# Side-chain swaps in a minibinder against a bacterial C2H2-type domain-containing protein

The starting design was a helical minibinder of 76 residues, set against a bacterial C2H2-type domain-containing protein mainly through its second helix.

Target sequence (possibly one domain of the protein): MAQKFYCKWCGTNYSSVSSLTSGHCSRNPEGKYHELYEGAEKSQYTCKFCGAKYSSLSSLTSGNCSKSPYKKHHPAL

Starting binder: SSIAQIIDQNMNVNDKNVEDQAKLAEWILTMMAESGEMSSSVVKKAKKFVDKVVKKAEKKAPKLAKKVKKVAKKVL

Computed backbone of the complex, before any changes:
């Protein structure tokens, strides 16, 4: 099975890093494109700012976080 | 097997892909540390890949090169 690579800002997945970084990401506050989540694929992800737990990067990054400088949750590794 | 395969499939590093390959190198190192896939074969492949990435990235993306070196020092 092909390895999946996930965006740290929106949780969208791609089959290669190059396809991921070529895609536009409206959730990225630091640039135009997706950025690779450098952590392992997990059954549970944790917000690095508030500790809230979610079953996917997409659900995590969709949620508002008052402790985050990005206004949204952001995954710990 | 999948870490070694991913390294082999991405061993080509050039000016156009160096930033992507640097981020992939960080990913690979993290997977090795978390999974424990640290066989001599995997470590040898990872060192070769990291060296190629760092050499190219030092000129084009020095912040990424520094980060890859830092992670590699921890893992390898």
């Amino acid at each position: 099975m092909a390895q999946k690579f996930y965006c740290k800002w929106c949780g969208t997945n791609y089959s290669s890093v190059s396809s991921l970084t070529s895609g536009h990401c409206s959730r990225n506050p630091e640039g135009k494109y997706h950025e690779l989540y450098e952590g392992a694929e997990k059954s549970q992800y944790t917000c690095k700012f508030c500790g809230a737990k979610y079953s996917s990067l997409s659900s995590l990054t969709s949620g508002n976080c008052s402790k985050s400088p990005y206004k949204k949750h952001h995954p710990a590794l | 097997s999948s870490i070694a395969q991913i390294i082999d499939q991405n061993m080509n590093v050039n000016d156009k892909n160096v930033e992507d390959q640097a981020k992939l190198a960080e990913w690979i190192l993290t997977m090795m540390a978390e999974s424990g896939e640290m066989s001599s074969s995997v470590v040898k492949k990872a060192k070769k890949f990291v060296d190629k990435v760092v050499k190219k990235a030092e000129k084009k993306a020095p912040k990424l090169a520094k980060k890859v070196k830092k992670v590699a020092k921890k893992v390898l």

All structures and binding effects here were predicted by computation, not measured in experiments.

Along helix 2, binder D20 rested against target V17 and T21 and hydrogen-bonded to T21, while binder L24 met target F5 and V17. Binder W27 spread over target Q3, F5, L36 and E38. Further along, binder T30 touched G39 in a target loop, and binder M31 reached both G39 and A40. Binder E26 lay near the like-charged target E38, and I6 on helix 1 touched target Q3.

## D20Q/L24A/E26R

Together, D20Q/L24A/E26R weakened the modelled interaction relative to the start. No reliable pose emerged, so the new contacts were unknown. Alanine removed most of the side chain that had covered target F5 and V17, and glutamine may have disturbed the hydrogen bond to target T21. Any benefit of arginine near target E38 could not be separated out.

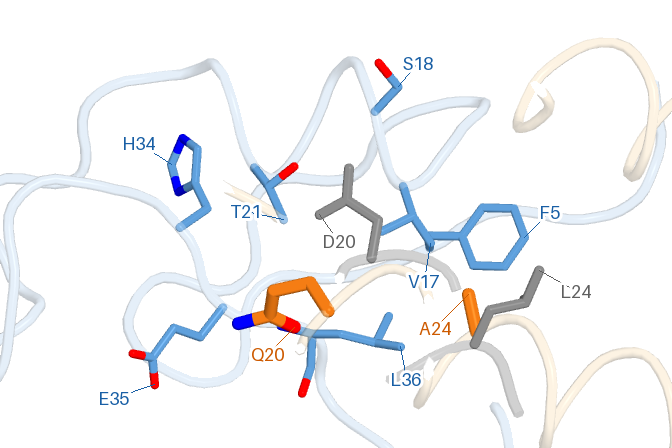
D20Q and L24A near target F5, V17, T21 and L36, with old side chains gray, new ones orange and target residues blue. These views use one predicted model apiece and draw its polar contacts as dashes; the text goes by what most predictions agree on, which may be fewer bonds.

## E26T

With E26T, the modelled interaction became stronger than in the starting design. Neutral threonine settled against target E38, and binder K67 on helix 4 gained a salt bridge to that same residue. Removing a repelling negative charge probably made E38 easier to approach. This became the best design so far.

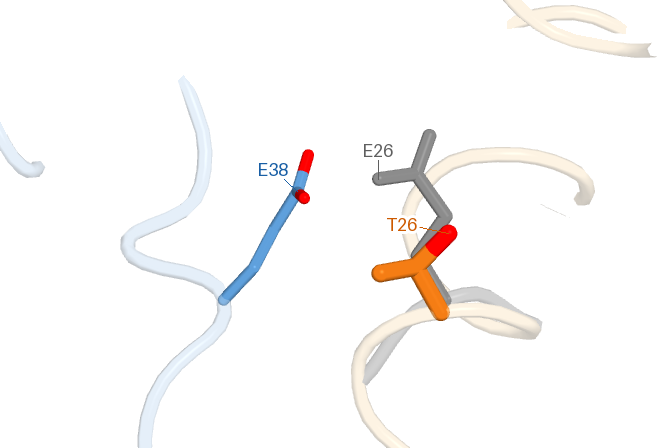
E26T beside target E38.

## D20L/L24E/T26E

D20L/L24E/T26E left the modelled interaction far weaker than with E26T alone, and the binder could not be placed reliably. Leucine could not form the side-chain hydrogen bond to target T21, position 24 brought charge to a nonpolar patch, and position 26 regained its acid. Any of these could have contributed, and none was kept.

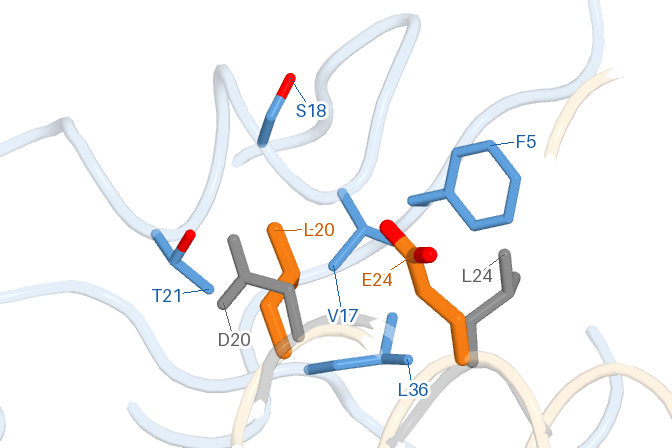
L24E and D20L laid onto the earlier pose, near target F5, V17, T21 and L36.

## S41K

The swap S41K made no appreciable difference to the modelled interaction. Neither serine nor lysine at this helix 3 position held a lasting contact with the target, which probably explains why the extra charge mattered so little. Serine stayed.

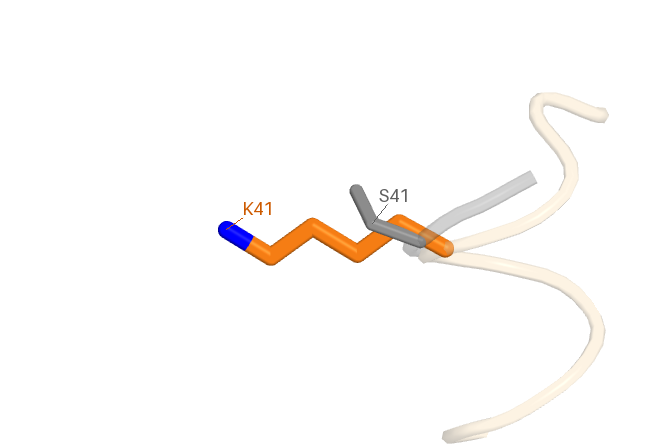
S41K, with no target residue close enough to draw.

## K23D/W27D/M31D

A much weaker modelled interaction followed K23D/W27D/M31D. In the best design so far, binder K23 leaned on target L36, W27 covered the patch around target F5, and M31 touched target A40. The variant had no dependable pose and was dropped. The aspartates likely both removed nonpolar surface and crowded negative charge near target E38.

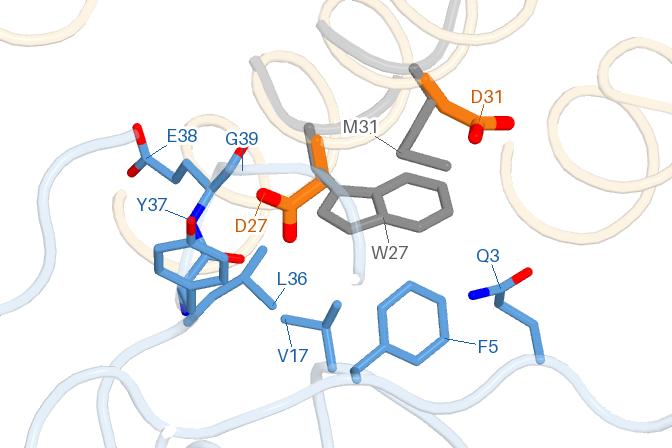
W27D and M31D laid onto the earlier pose, near target Q3, F5, L36 and E38.

## A33L

After A33L, the modelled interaction was about as strong as before. Although on helix 2, this position made no steady target contact as either alanine or leucine. Neighbouring binder E34 gained a hydrogen bond to the backbone of target A40 without evident benefit, and the swap was not kept.

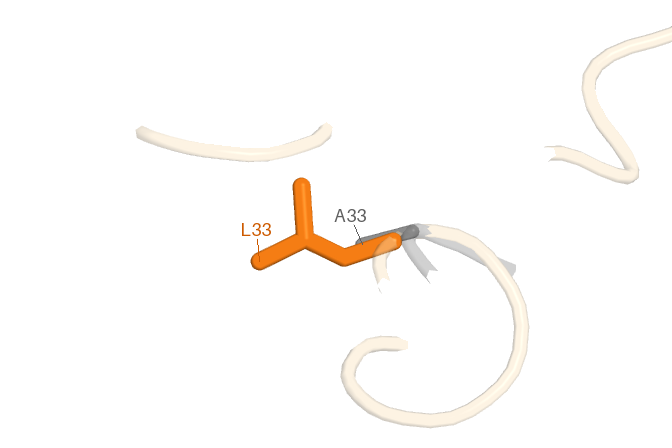
A33L, with no target residue near enough to show.

## L24I

L24I made the modelled interaction weaker. Leucine had reached both target F5 and V17, whereas isoleucine reached only V17, and binder D20 no longer nestled against target T21. The two side chains are equal in size, but isoleucine branches closer to the backbone, so shape seemed to matter as well as hydrophobicity. Leucine was retained.

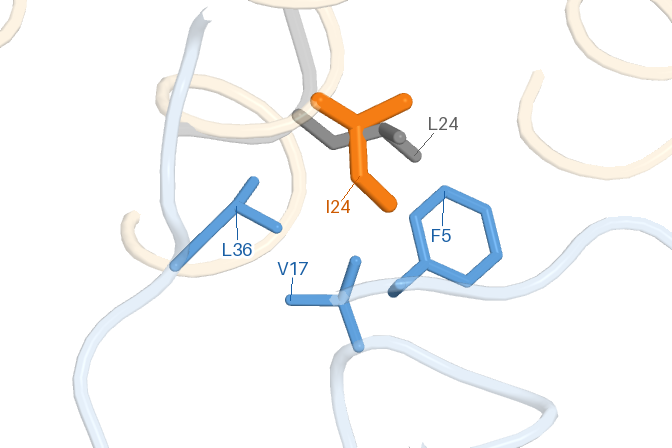
L24I against target F5, V17 and L36.

## L24E

The modelled interaction weakened sharply with L24E alone, and no trustworthy pose remained. Leucine had sat on target F5 and V17, where a carboxylate would presumably lose water without finding a polar partner. The swap was discarded, but it showed that L24E could have sufficed for the earlier loss with D20L/L24E/T26E.

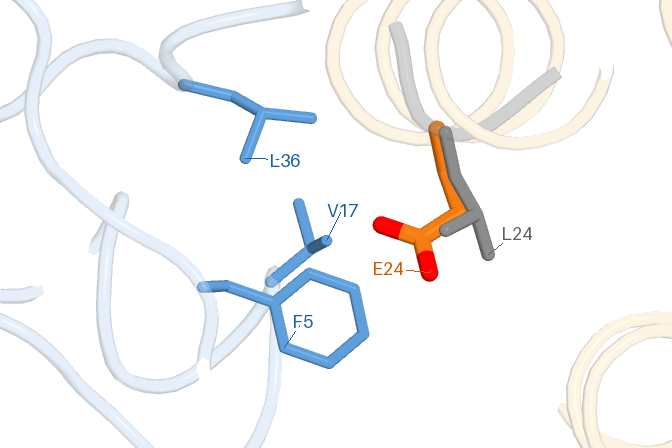
L24E laid onto the earlier pose, beside target F5, V17 and L36.

## K67R

K67R left the modelled interaction essentially unchanged. Arginine formed a salt bridge with target E38 just as lysine had, suggesting that either long, positive side chain could serve. Lysine was carried forward.

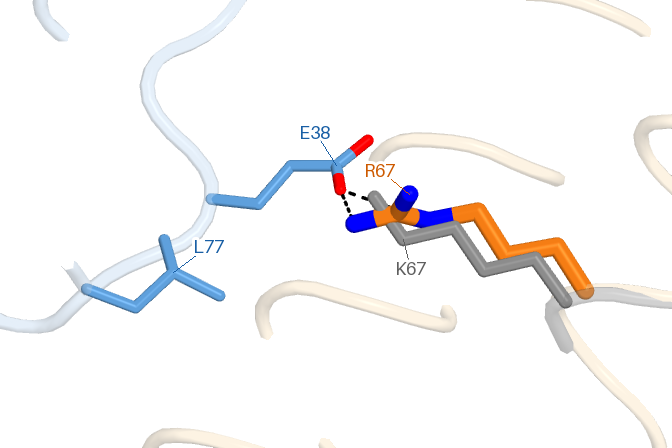
K67R with target E38 and L77.

## M31Y

With M31Y, the modelled interaction held about level. Methionine had touched target A40, while tyrosine found no lasting contact, so that touch apparently contributed little. The best design so far still carried only E26T.

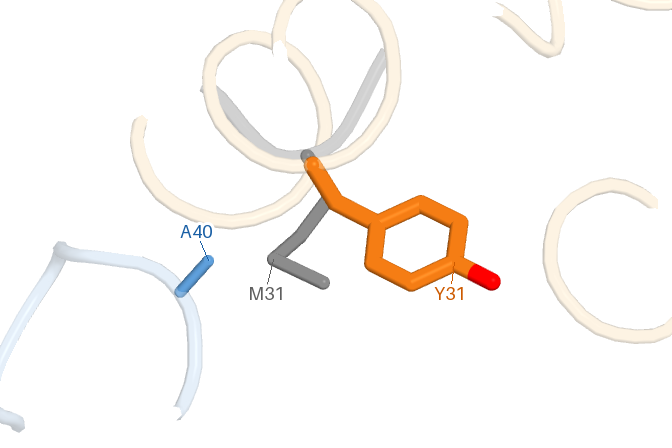
M31Y near target A40.

## W27N/M31E/K67H

Combining W27N/M31E/K67H greatly weakened the modelled interaction, and the design, lacking a reliable pose, was set aside. Asparagine offered little nonpolar surface to target F5 and L36, glutamate added an acid near the target loop, and mostly neutral histidine was unlikely to preserve the salt bridge to target E38. Their separate effects were unresolved.

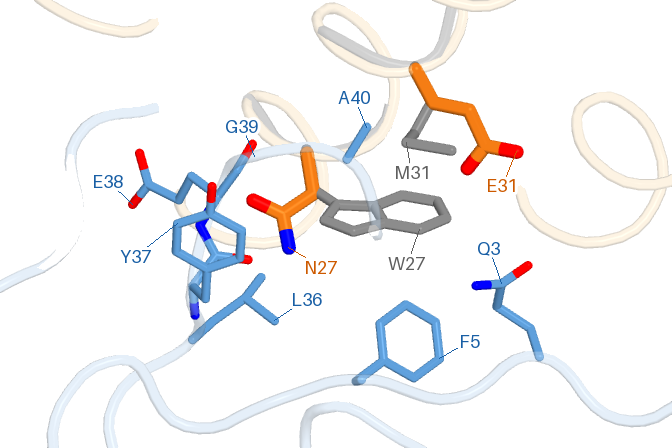
W27N and M31E laid onto the earlier pose, near target F5, L36, E38 and A40.

## D20A/W27L/V43I

D20A/W27L/V43I made the modelled interaction far stronger. Binder L27 kept the tryptophan's contacts with target F5, L36 and E38, giving up Q3 and reaching G39. Binder A20 only grazed target V17 and T21 and lost the hydrogen bond, while position 43 on helix 3 had no steady contact either way. Binder L24 also lost touch with target F5.

A gain despite these losses hinted at a better fit against the target loop, although this design alone could not credit any one swap. All three joined E26T in the best design so far.

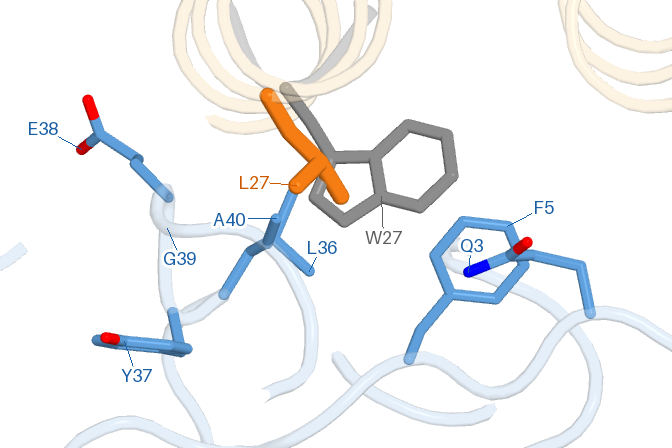
W27L among target Q3, F5, L36, E38 and G39.

## L27W/I43V/A61L

Against that new best design, L27W/I43V/A61L gave a weaker modelled interaction. Tryptophan regained target Q3 and lost G39, and binder A20 now rested on target T21. Neither binder position 43 nor loop position 61 had a lasting target contact before or after, making tryptophan the likeliest cause. The swaps were not adopted.

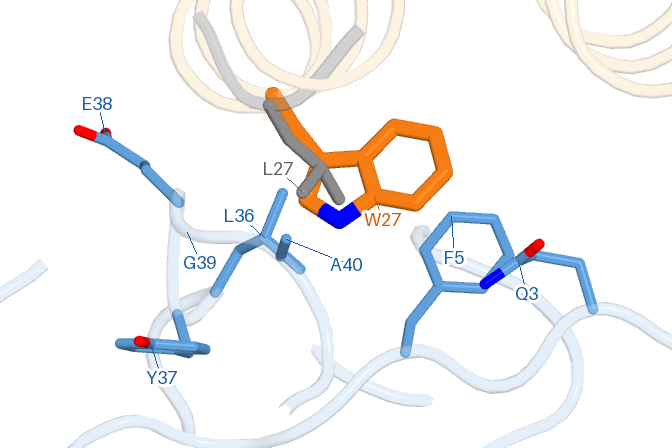
L27W from the combined swap, with target Q3, F5, L36, E38 and G39.

## L27W

On its own, L27W made the modelled interaction much weaker. Tryptophan again traded target G39 for Q3, and a salt bridge between binder E34 and target K42 disappeared. This isolated the preference for leucine, which stayed; perhaps the bulky ring kept the helix from settling against the loop. The contacts did not clearly explain why the loss was smaller alongside I43V/A61L.

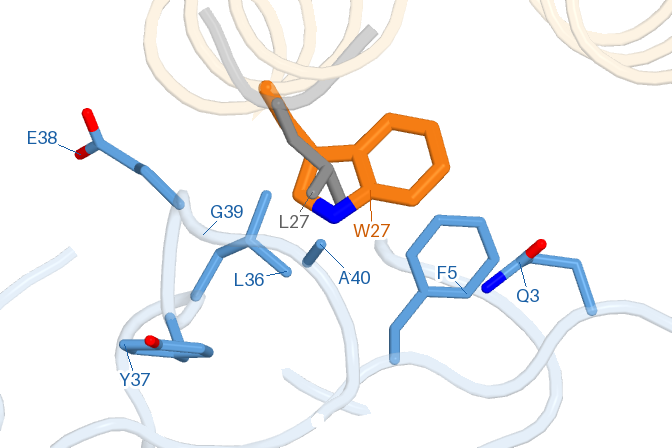
L27W alone, with target Q3, F5, L36, E38 and G39.

## E34K

The charge reversal E34K strengthened the modelled interaction. Glutamate's salt bridge with target K42 gave way to lysine lying against target A40 and K42. Charge pairing with K42 would have suggested the opposite result. Lysine's long hydrocarbon stem may have fitted the loop better, or its charge may have suited a stretch that includes target E38 and E41. The swap was carried forward.

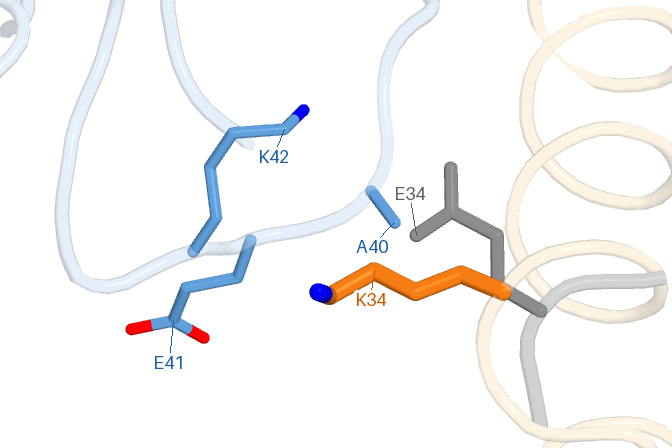
E34K beside target A40, E41 and K42.

## L24T

L24T produced a far weaker modelled interaction, with no credible pose. By then binder L24 contacted only target V17, yet it still seemed to matter greatly. Threonine is shorter, more polar and branched near the backbone, so it probably covered the patch poorly and may have suited the helix less well. Leucine remained.

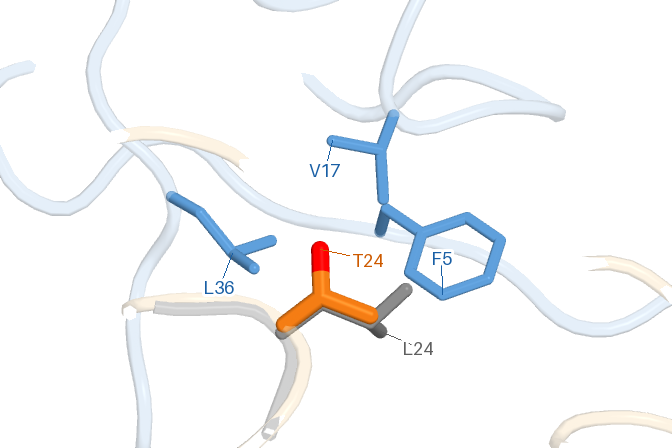
L24T laid onto the earlier pose, near target F5, V17 and L36.

## The final design

The best design overall carried D20A/E26T/W27L/E34K/V43I. Its modelled interaction was far stronger than that of the start, and its interface was predicted with confidence.

Final binder: SSIAQIIDQNMNVNDKNVEAQAKLATLILTMMAKSGEMSSSVIKKAKKFVDKVVKKAEKKAPKLAKKVKKVAKKVL

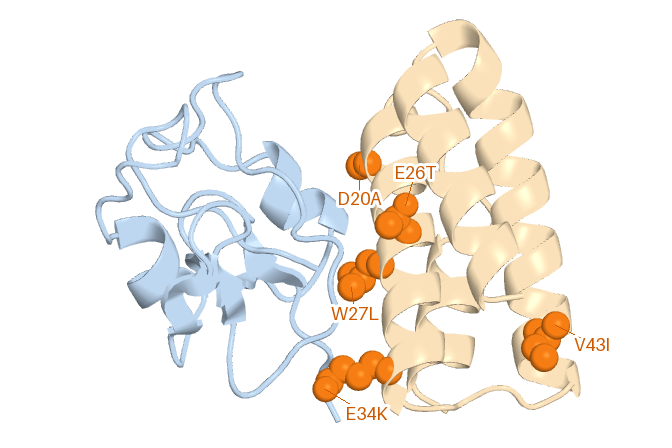
The whole final complex, with the target pale blue, the binder pale orange and side chains that differ from the start as orange spheres.

## What this target wants from a binder

The predictions favored a helix presenting two leucines: binder L24 on target V17, and binder L27 across target F5, L36, E38 and G39. Binder I6 bordered this patch at target Q3 and F5.

Around target E38, they favored neutral or positive neighbours. Binder T26 lay against it, T30 hydrogen-bonded to its backbone, and lysine or arginine at 67 supplied a salt bridge. Binder K23 touched target L36 and E38 and paired with E35, although it was never changed alone. Further along, lysine was preferred to glutamate at binder position 34, beside target A40 and K42. The single swaps at binder positions 31, 33 and 41 mattered little, and the hydrogen bond from position 20 appeared dispensable.

The choices to avoid, by these predictions, were isoleucine, threonine or glutamate at binder position 24, tryptophan in place of leucine at 27, and glutamate at 26. Combinations that made position 27 small and polar while adding acids nearby were also strongly disfavored.